Student: The target is a DUF2141 domain-containing protein from Alphaproteobacteria.

Target sequence: MFKPALIAALVGLVAQPVNAETLTVHFSKLTPKGTLMVALYKGEEAYKGGKPAAAQQVTVSADTATATFDVEPGQYGLKMFHDVNGNGKMDTNPFGMPVEPFAFSNNAKGRMGPATWADAVFEVKGDTTQDIAF

Starting minibinder: MNIDNMSLEELIKLAKEMIKSLKEYLKRMGIGEEELKDYVEEVEEAVESGEEYEEEEEEYGFEFLNHPAGDRLLYKIIKTLFRIRKLMEQQ

Here is the predicted structure of the unmutated complex.
Amino acid sequence: MFKPALIAALVGLVAQPVNAETLTVHFSKLTPKGTLMVALYKGEEAYKGGKPAAAQQVTVSADTATATFDVEPGQYGLKMFHDVNGNGKMDTNPFGMPVEPFAFSNNAKGRMGPATWADAVFEVKGDTTQDIAF
Amino acid sequence: MNIDNMSLEELIKLAKEMIKSLKEYLKRMGIGEEELKDYVEEVEEAVESGEEYEEEEEEYGFEFLNHPAGDRLLYKIIKTLFRIRKLMEQQ
């Protein structure tokens, strides 16, 4: 029997288990109320204006908190803000400037806009940690 | 923010409030006068070319952190100052 590409087609249909790495994000210097809103972006294009690969909301009851993500190996960036009043959005002043605390991976700082990909990018390869101070 | 219908007095008040907000942001971000000059030059060109900024609705709330908030406020300030100048130059 010639096993004619039937095995090749079968191989193409069998999904490999995704190797999920654990990314742990430790937050410090929090006001102990409200919710941390955390978004994880895979790759530069997603970080600059695409959709997050994963997002979490973490209830804040202490000056520290932790979020964990199970994601594929790769390059990532984090954008996050502390929704202190619990309304689910980044509060701004009347001119559109953010008034709630926000942060980026690597503790990168923004300039006239969000922290750049170059400053915020980190690699997930194996168990990975980010330590973010607000 | 629609400035076309505002009086000269209203425009001056608005510009002062926006400048105060931008100064607070620049201090928060550690942006000095020399760096600001480069941003001002870029934004002045955008205003003169007729480039417009539009606000999109949030998808996750995080979309707000995709926007160049400082650049947007600087644009509004410069556009307002240009409008003030135009009104003062009209006979």

Tutor: All structures and binding changes here are computed predictions, not measurements.

Student: What happens when the binder takes Glu17 to Leu, Arg28 to Met and Met29 to Tyr?

Tutor: Glu17 rests on target Phe95. Arg28 hydrogen-bonds to the target backbone at Pro98 and Glu100, Met29's backbone bonds to target Arg111, and both touch target Phe102. The design ranks far lower. It has no reliably modelled complex, so the cause is unclear, and the starting binder remains the parent.

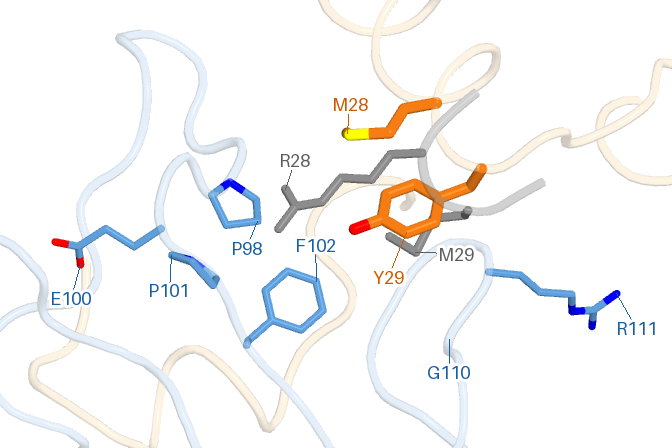
Binder Met29 to Tyr and Arg28 to Met (old side chains gray, new orange), with target Pro98, Glu100, Phe102 and Arg111 in blue. Dashes in these pictures mark polar contacts in a single prediction; the description keeps to bonds found in a majority of the models.

Student: What about Glu58 to Asp, Phe64 to Lys and Asp71 to Gly?

Tutor: Glu58 grazes target Lys89, Phe64 nestles against target Met90, Thr92 and Pro98, and Asp71 meets target Met112. Predicted affinity decreases sharply. No dependable structure emerges, but a charged lysine may suit Phe64's largely nonpolar surroundings poorly.

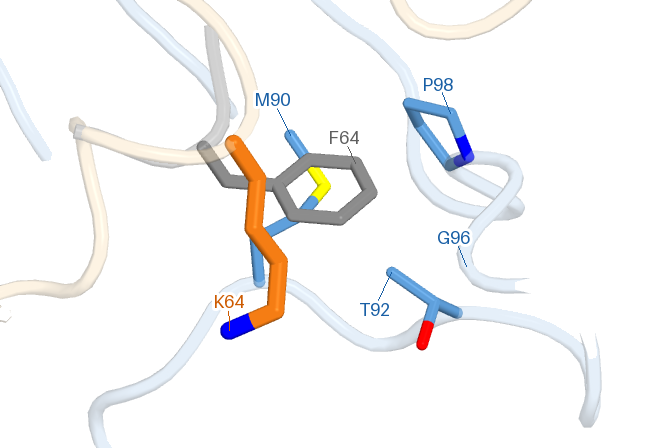
Binder Phe64 to Lys, with target Met90, Thr92 and Pro98.

Student: And Leu22 to Lys, Glu58 to Asp and Phe62 to Tyr?

Tutor: Leu22 and Glu58 only brush the target, while Phe62 covers its strand residues Met37, Val38, Ala39 and Phe81. This design is predicted to bind much worse. Its placement is uncertain, and no single mutation can be blamed.

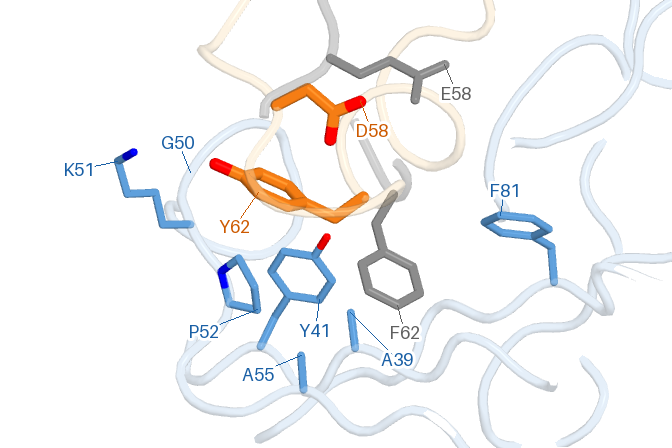
Binder Phe62 to Tyr and Glu58 to Asp, with target Ala39, Tyr41 and Phe81.

Student: What does Ala69 to Val do alone?

Tutor: Ala69, in the binder's fourth helix, touches target Met97. Predicted binding is improved, and this design becomes the parent. Valine keeps that contact and adds a backbone-to-backbone hydrogen bond with target Met112. A little more nonpolar bulk probably seats the helix better.

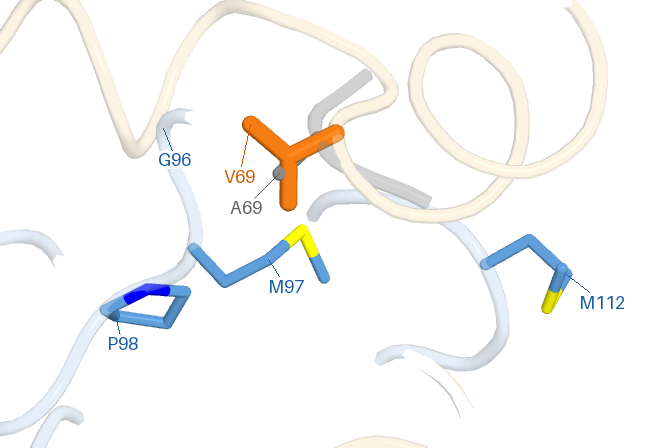
Binder Ala69 to Val, with target Met97, Pro98 and Met112.

Student: How about Tyr25 to Leu, Arg28 to His and Glu59 to Gln?

Tutor: Tyr25, in the first helix, lies against target Met97 and Met112. Both it and Arg28 hydrogen-bond to the target backbone, while Glu59 has no lasting partner. The combination is predicted to be very damaging. Shorter side chains might miss those bonds, but there is no trustworthy complex to check.

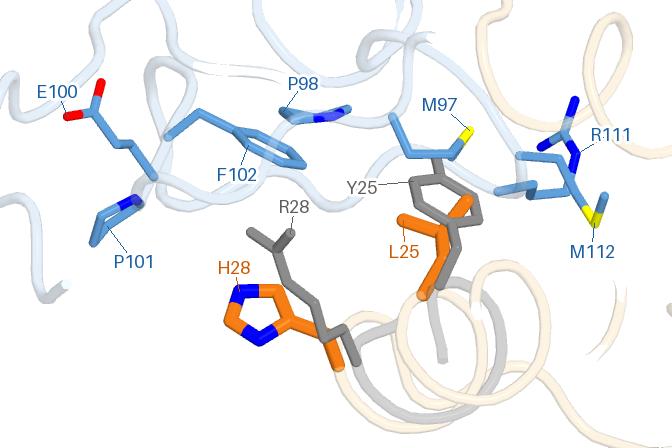
Binder Tyr25 to Leu and Arg28 to His, with target Met97, Glu100 and Arg111.

Student: And Glu17 to Asp, Glu35 to Gly and Leu73 to His?

Tutor: Glu17 touches target Phe95, Glu35 forms a salt bridge with target Arg111, and Leu73 leans on target Phe95 and Met97. Predicted binding is greatly reduced. The bound arrangement is unresolved, though glycine cannot keep the salt bridge and histidine may be too polar for leucine's place.

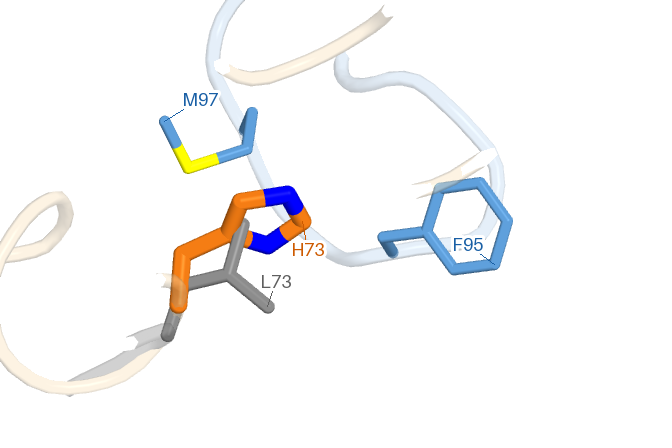
Binder Leu73 to His, with target Phe95 and Met97.

Student: What of Ser21 to Met, Glu35 to Trp and Val69 to Tyr?

Tutor: Ser21 hydrogen-bonds to target Asn93, Glu35 pairs with target Arg111, and Val69 sits on target Met97. The design ranks lower. Without a reliable structure, lost polar bonds and crowding by larger side chains are only possibilities.

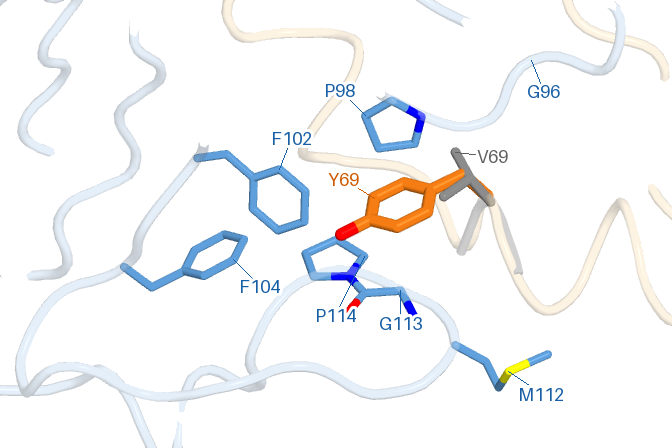
Binder Val69 to Tyr, with target Pro98, Phe102 and Met112.

Student: What comes of Glu59 to Asp, Phe62 to Ile and Asp71 to Leu?

Tutor: Glu59 is unengaged, Phe62 in the third helix covers the target's strands, and Asp71 meets target Met112 through packing and a backbone bond. Predicted affinity increases, so all three carry forward. Asp59 stays free, Ile62 touches target Met37, Ala39, Met80 and Phe81, and Leu71 keeps both interactions. Leucine plausibly suits a methionine neighbour better than charged aspartate does, but its share isn't isolated.

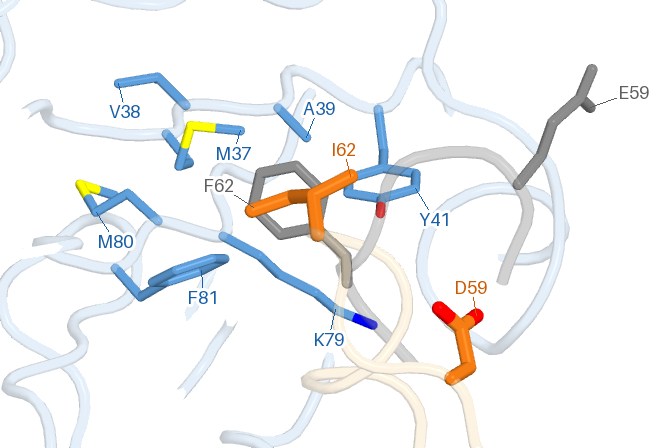
Binder Phe62 to Ile and Glu59 to Asp, with target Met37, Ala39, Met80 and Phe81.

Student: What about just Tyr25 to Phe?

Tutor: In this parent, Tyr25 touches target Met97 and bonds to the backbone of target Arg111. Predicted binding is essentially unchanged, and the parent stays. Phenylalanine loses the bond but contacts target Met97 and Met112, suggesting that the hydroxyl is dispensable or that extra packing offsets its loss.

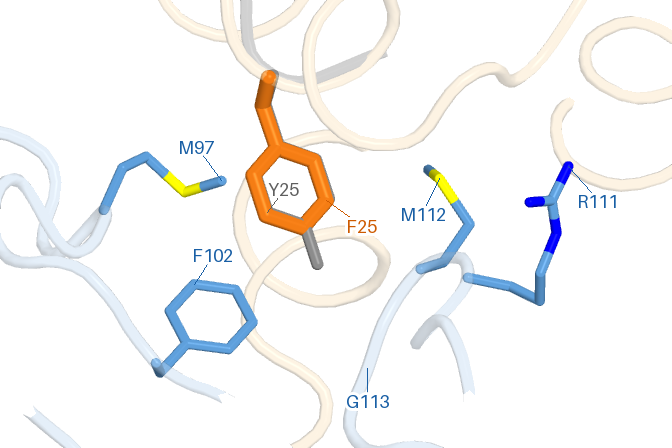
Binder Tyr25 to Phe, with target Met97, Arg111 and Met112.

Student: And Tyr25 to Ser?

Tutor: This removes the ring that lies on target Met97. The design ranks far lower. Serine hardly reaches that methionine, and nearby binder residues Arg28 and Gly30 lose bonds to target Glu100 and Arg111. Taken with the phenylalanine result, this suggests that the ring's bulk supports this part of the interface.

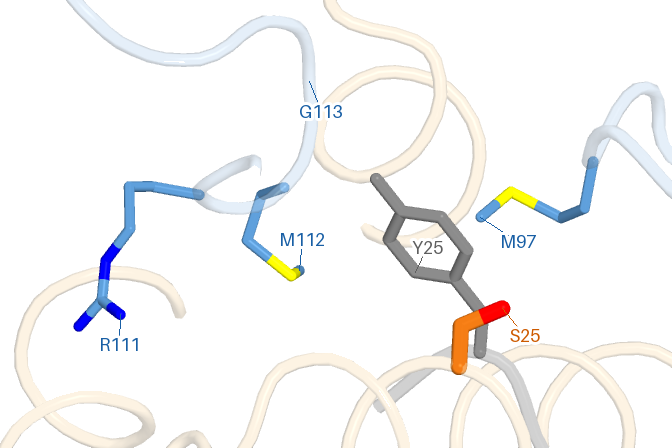
Binder Tyr25 to Ser, with target Met97, Arg111 and Met112.

Student: How does Gly70 to Leu fare?

Tutor: Gly70, in the fourth helix, shares a backbone hydrogen bond with target Met112. The mutation is predicted to be damaging. Leucine keeps the bond and presses against that methionine, but binder Leu26 and Ile31 lose touch with it. The added side chain may displace existing packing.

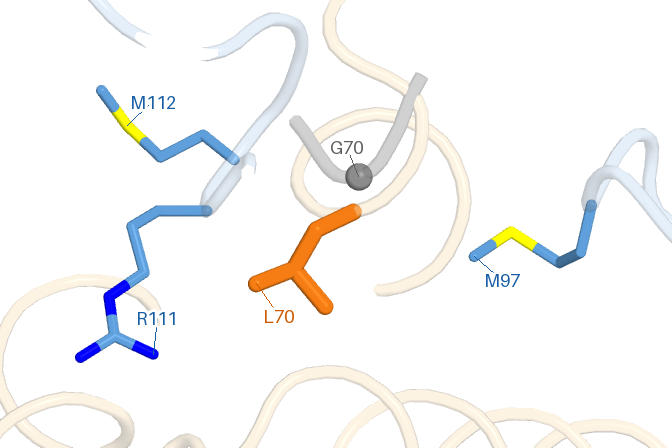
Binder Gly70 to Leu, with target Met97, Arg111 and Met112.

Student: Suppose Tyr25 to Phe comes with Gly30 to Pro and Gly61 to Ala?

Tutor: Tyr25 engages target Met97 and Arg111. In the binder's loops, Gly30's backbone bonds to that arginine, and Gly61 skims target Phe81 and Gly88. Predicted affinity decreases. Pro30 now touches target Lys109 and Ala61 target Phe81, but binder positions 28 to 30 lose hydrogen bonds. Since Phe25 alone is tolerated, suspicion falls on the glycine replacements, perhaps proline's restriction of the backbone.

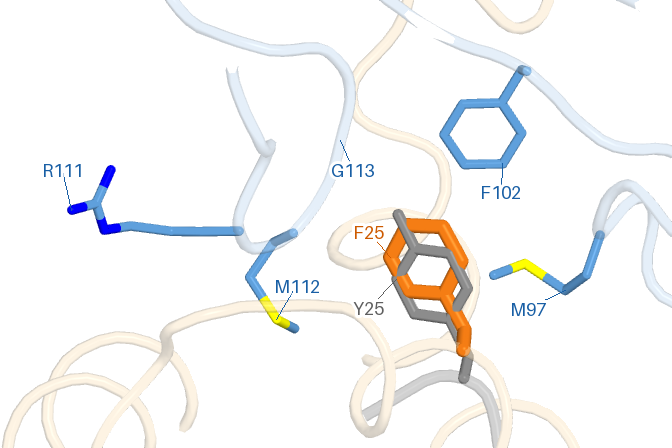
Binder Tyr25 to Phe, with target Met97, Phe102 and Met112.

Student: What about Arg28 to Trp, Tyr60 to Ser and Phe64 to Leu?

Tutor: Arg28 bonds to target Pro98 and Glu100, Tyr60 lies along target Lys89 and Thr92, and Phe64 spans target Met90, Thr92 and Pro98. The design is predicted to bind worse. Trp28 touches target Phe102 without arginine's bonds, Ser60 loses the threonine, and Leu64 retains only the methionine. Any of these losses could contribute.

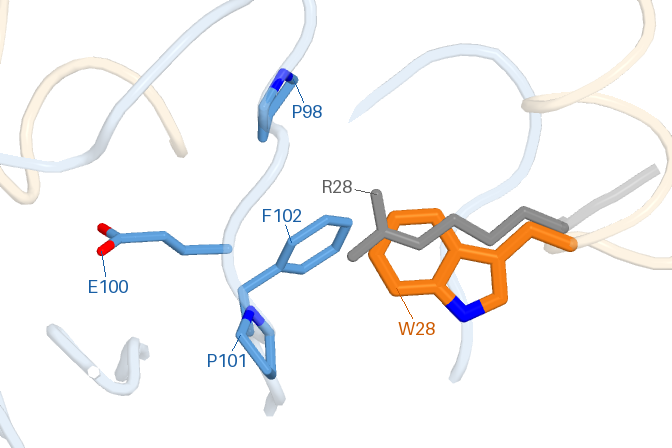
Binder Arg28 to Trp, with target Pro98, Glu100 and Phe102.

Student: And Glu35 to Tyr, Leu65 to Phe and Leu71 to Tyr?

Tutor: Glu35 pairs with target Arg111, Leu65 sits among target Lys79, Met80, Phe81 and Phe102, and Leu71 rests on target Met112. Predicted binding is strongly reduced. Phe65 reaches further, to target Met90, Phe104 and Pro114, but Tyr35 cannot form the salt bridge and Tyr71 keeps only its backbone bond. Losses around target Arg111 and Met112 may outweigh the new contacts.

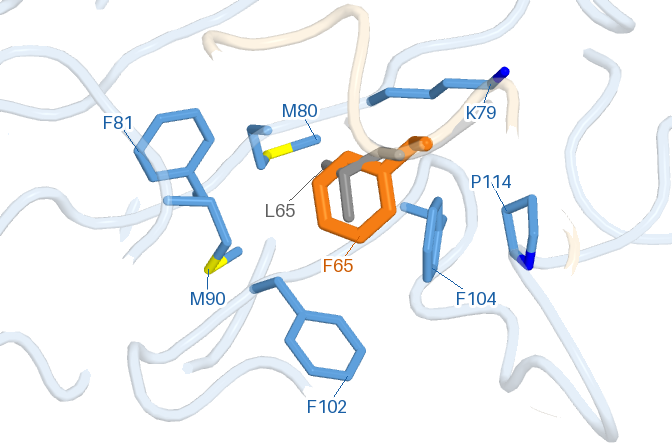
Binder Leu65 to Phe, with target Lys79, Phe81, Phe102 and Phe104.

Student: What happens with Ile31 to Val, Glu56 to Pro and Tyr60 to Pro?

Tutor: All lie in binder loops. Ile31 touches target Arg111 and Met112, Glu56 has no regular partner, and Tyr60 contacts target Lys89 and Thr92 while bonding to target Met90's backbone. The design ranks higher and becomes the parent. Val31 keeps the arginine contact, Pro56 stays free, Pro60 keeps the backbone bond, and binder Asp59 gains a salt bridge with target Lys89. The prolines may stiffen the loop in a helpful shape, though no mutation's effect is separated.

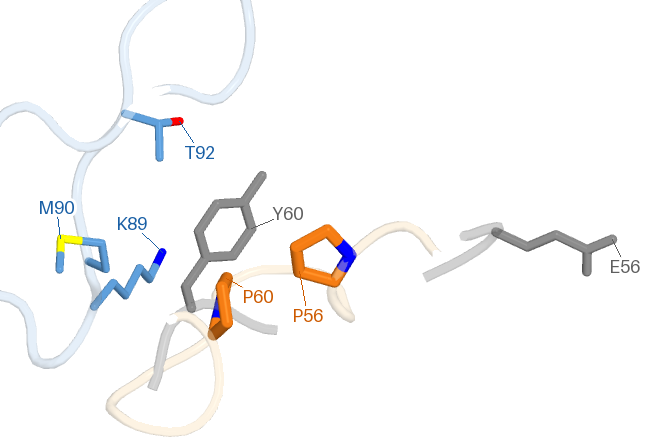
Binder Tyr60 to Pro and Glu56 to Pro, with target Lys89, Met90 and Thr92.

Student: How about Val31 to Gln, Gly61 to Val and Leu65 to Tyr?

Tutor: Val31 touches target Arg111, Gly61 passes lightly over target Phe81 and Met90, and Leu65 now contacts target Lys79, Met90, Phe102 and Phe104. Predicted affinity decreases. Gln31 keeps its partner and Val61 makes firmer contact. Tyr65 bonds to target Met80's backbone but leaves Met90 and both phenylalanines, possibly a poor trade in so nonpolar a site.

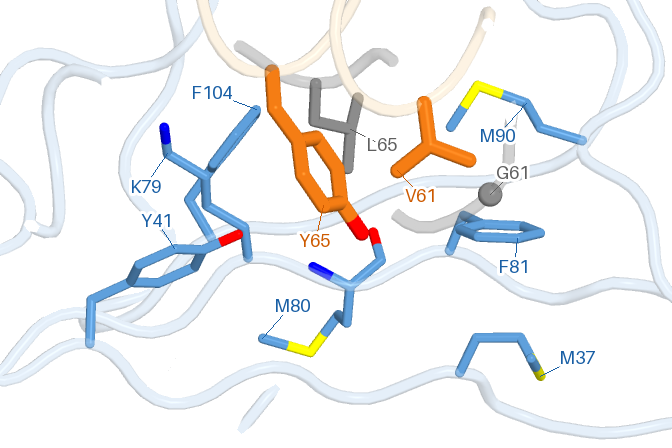
Binder Leu65 to Tyr and Gly61 to Val, with target Lys79, Met80, Phe81 and Met90.

Student: And Ile62 to Tyr by itself?

Tutor: Ile62 rests against target Ala39, Lys79, Met80 and Phe81. Predicted binding is reduced. Tyrosine extends to target Ala55 and bonds to target Gln56's backbone, while binder Asp59 loses its salt bridge and Pro60 its backbone bond. Accommodating the longer side chain probably pulls that loop out of position.

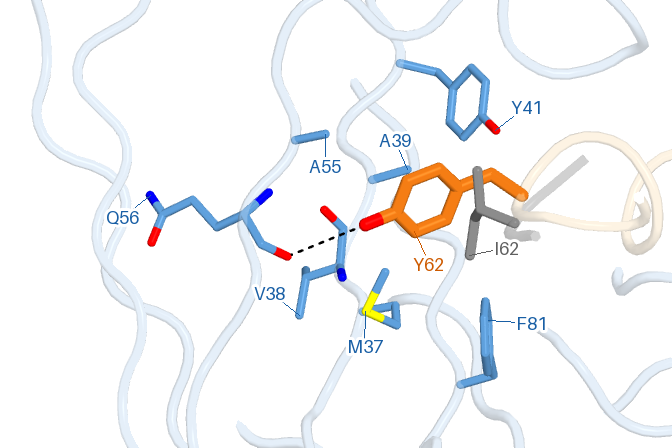
Binder Ile62 to Tyr, with target Ala39, Ala55, Gln56 and Phe81.

Student: Which design is best overall?

Tutor: The one combining Ile31 to Val, Glu56 to Pro, Glu59 to Asp, Tyr60 to Pro, Phe62 to Ile, Ala69 to Val and Asp71 to Leu. It is predicted to bind far better than the start, with a confidently modelled interface.

Its sequence: MNIDNMSLEELIKLAKEMIKSLKEYLKRMGVGEEELKDYVEEVEEAVESGEEYEEPEEDPGIEFLNHPVGLRLLYKIIKTLFRIRKLMEQQ

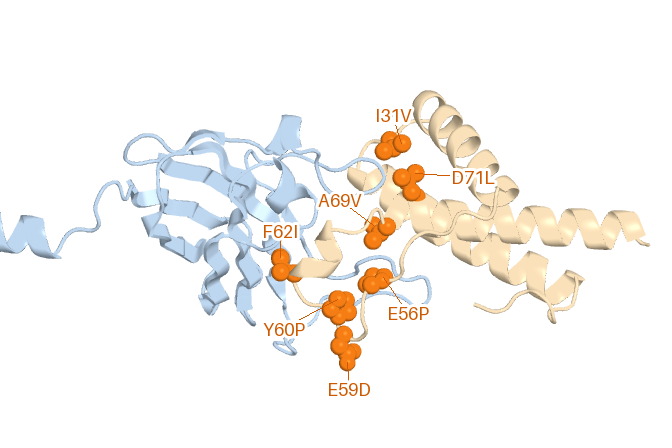
The final complex, with the target pale blue, the binder pale orange and side chains that differ from the start as orange spheres.

Student: So what does this target want from a binder?

Tutor: The predictions favor nonpolar cover for target Phe95, Met97 and Met112, supplied by binder residues including Leu14, Met18, Tyr25, Leu26, Val69, Leu71, Leu73 and Leu74. Single mutations give the clearest preferences: an aromatic ring at 25, valine over alanine at 69, and glycine over leucine at 70.

Around target Phe81, Met90 and Phe102, they favor the binder's hydrophobic Ile62, Phe64 and Leu65, preceded by a proline-containing loop. The favored polar contacts include acidic side chains at binder 35 and 59, facing target Arg111 and Lys89, and backbone bonds from binder 29 and 30 to target Arg111, 60 to target Met90, and 70 and 71 to target Met112. Most of this rests on combined mutations and is less certain.

The predictions argue against serine at binder 25 and tyrosine at 62, and more tentatively against charged or polar groups at 64, 65 and 73. Above all, they disfavor bulk that gains local contacts while costing neighbouring residues theirs.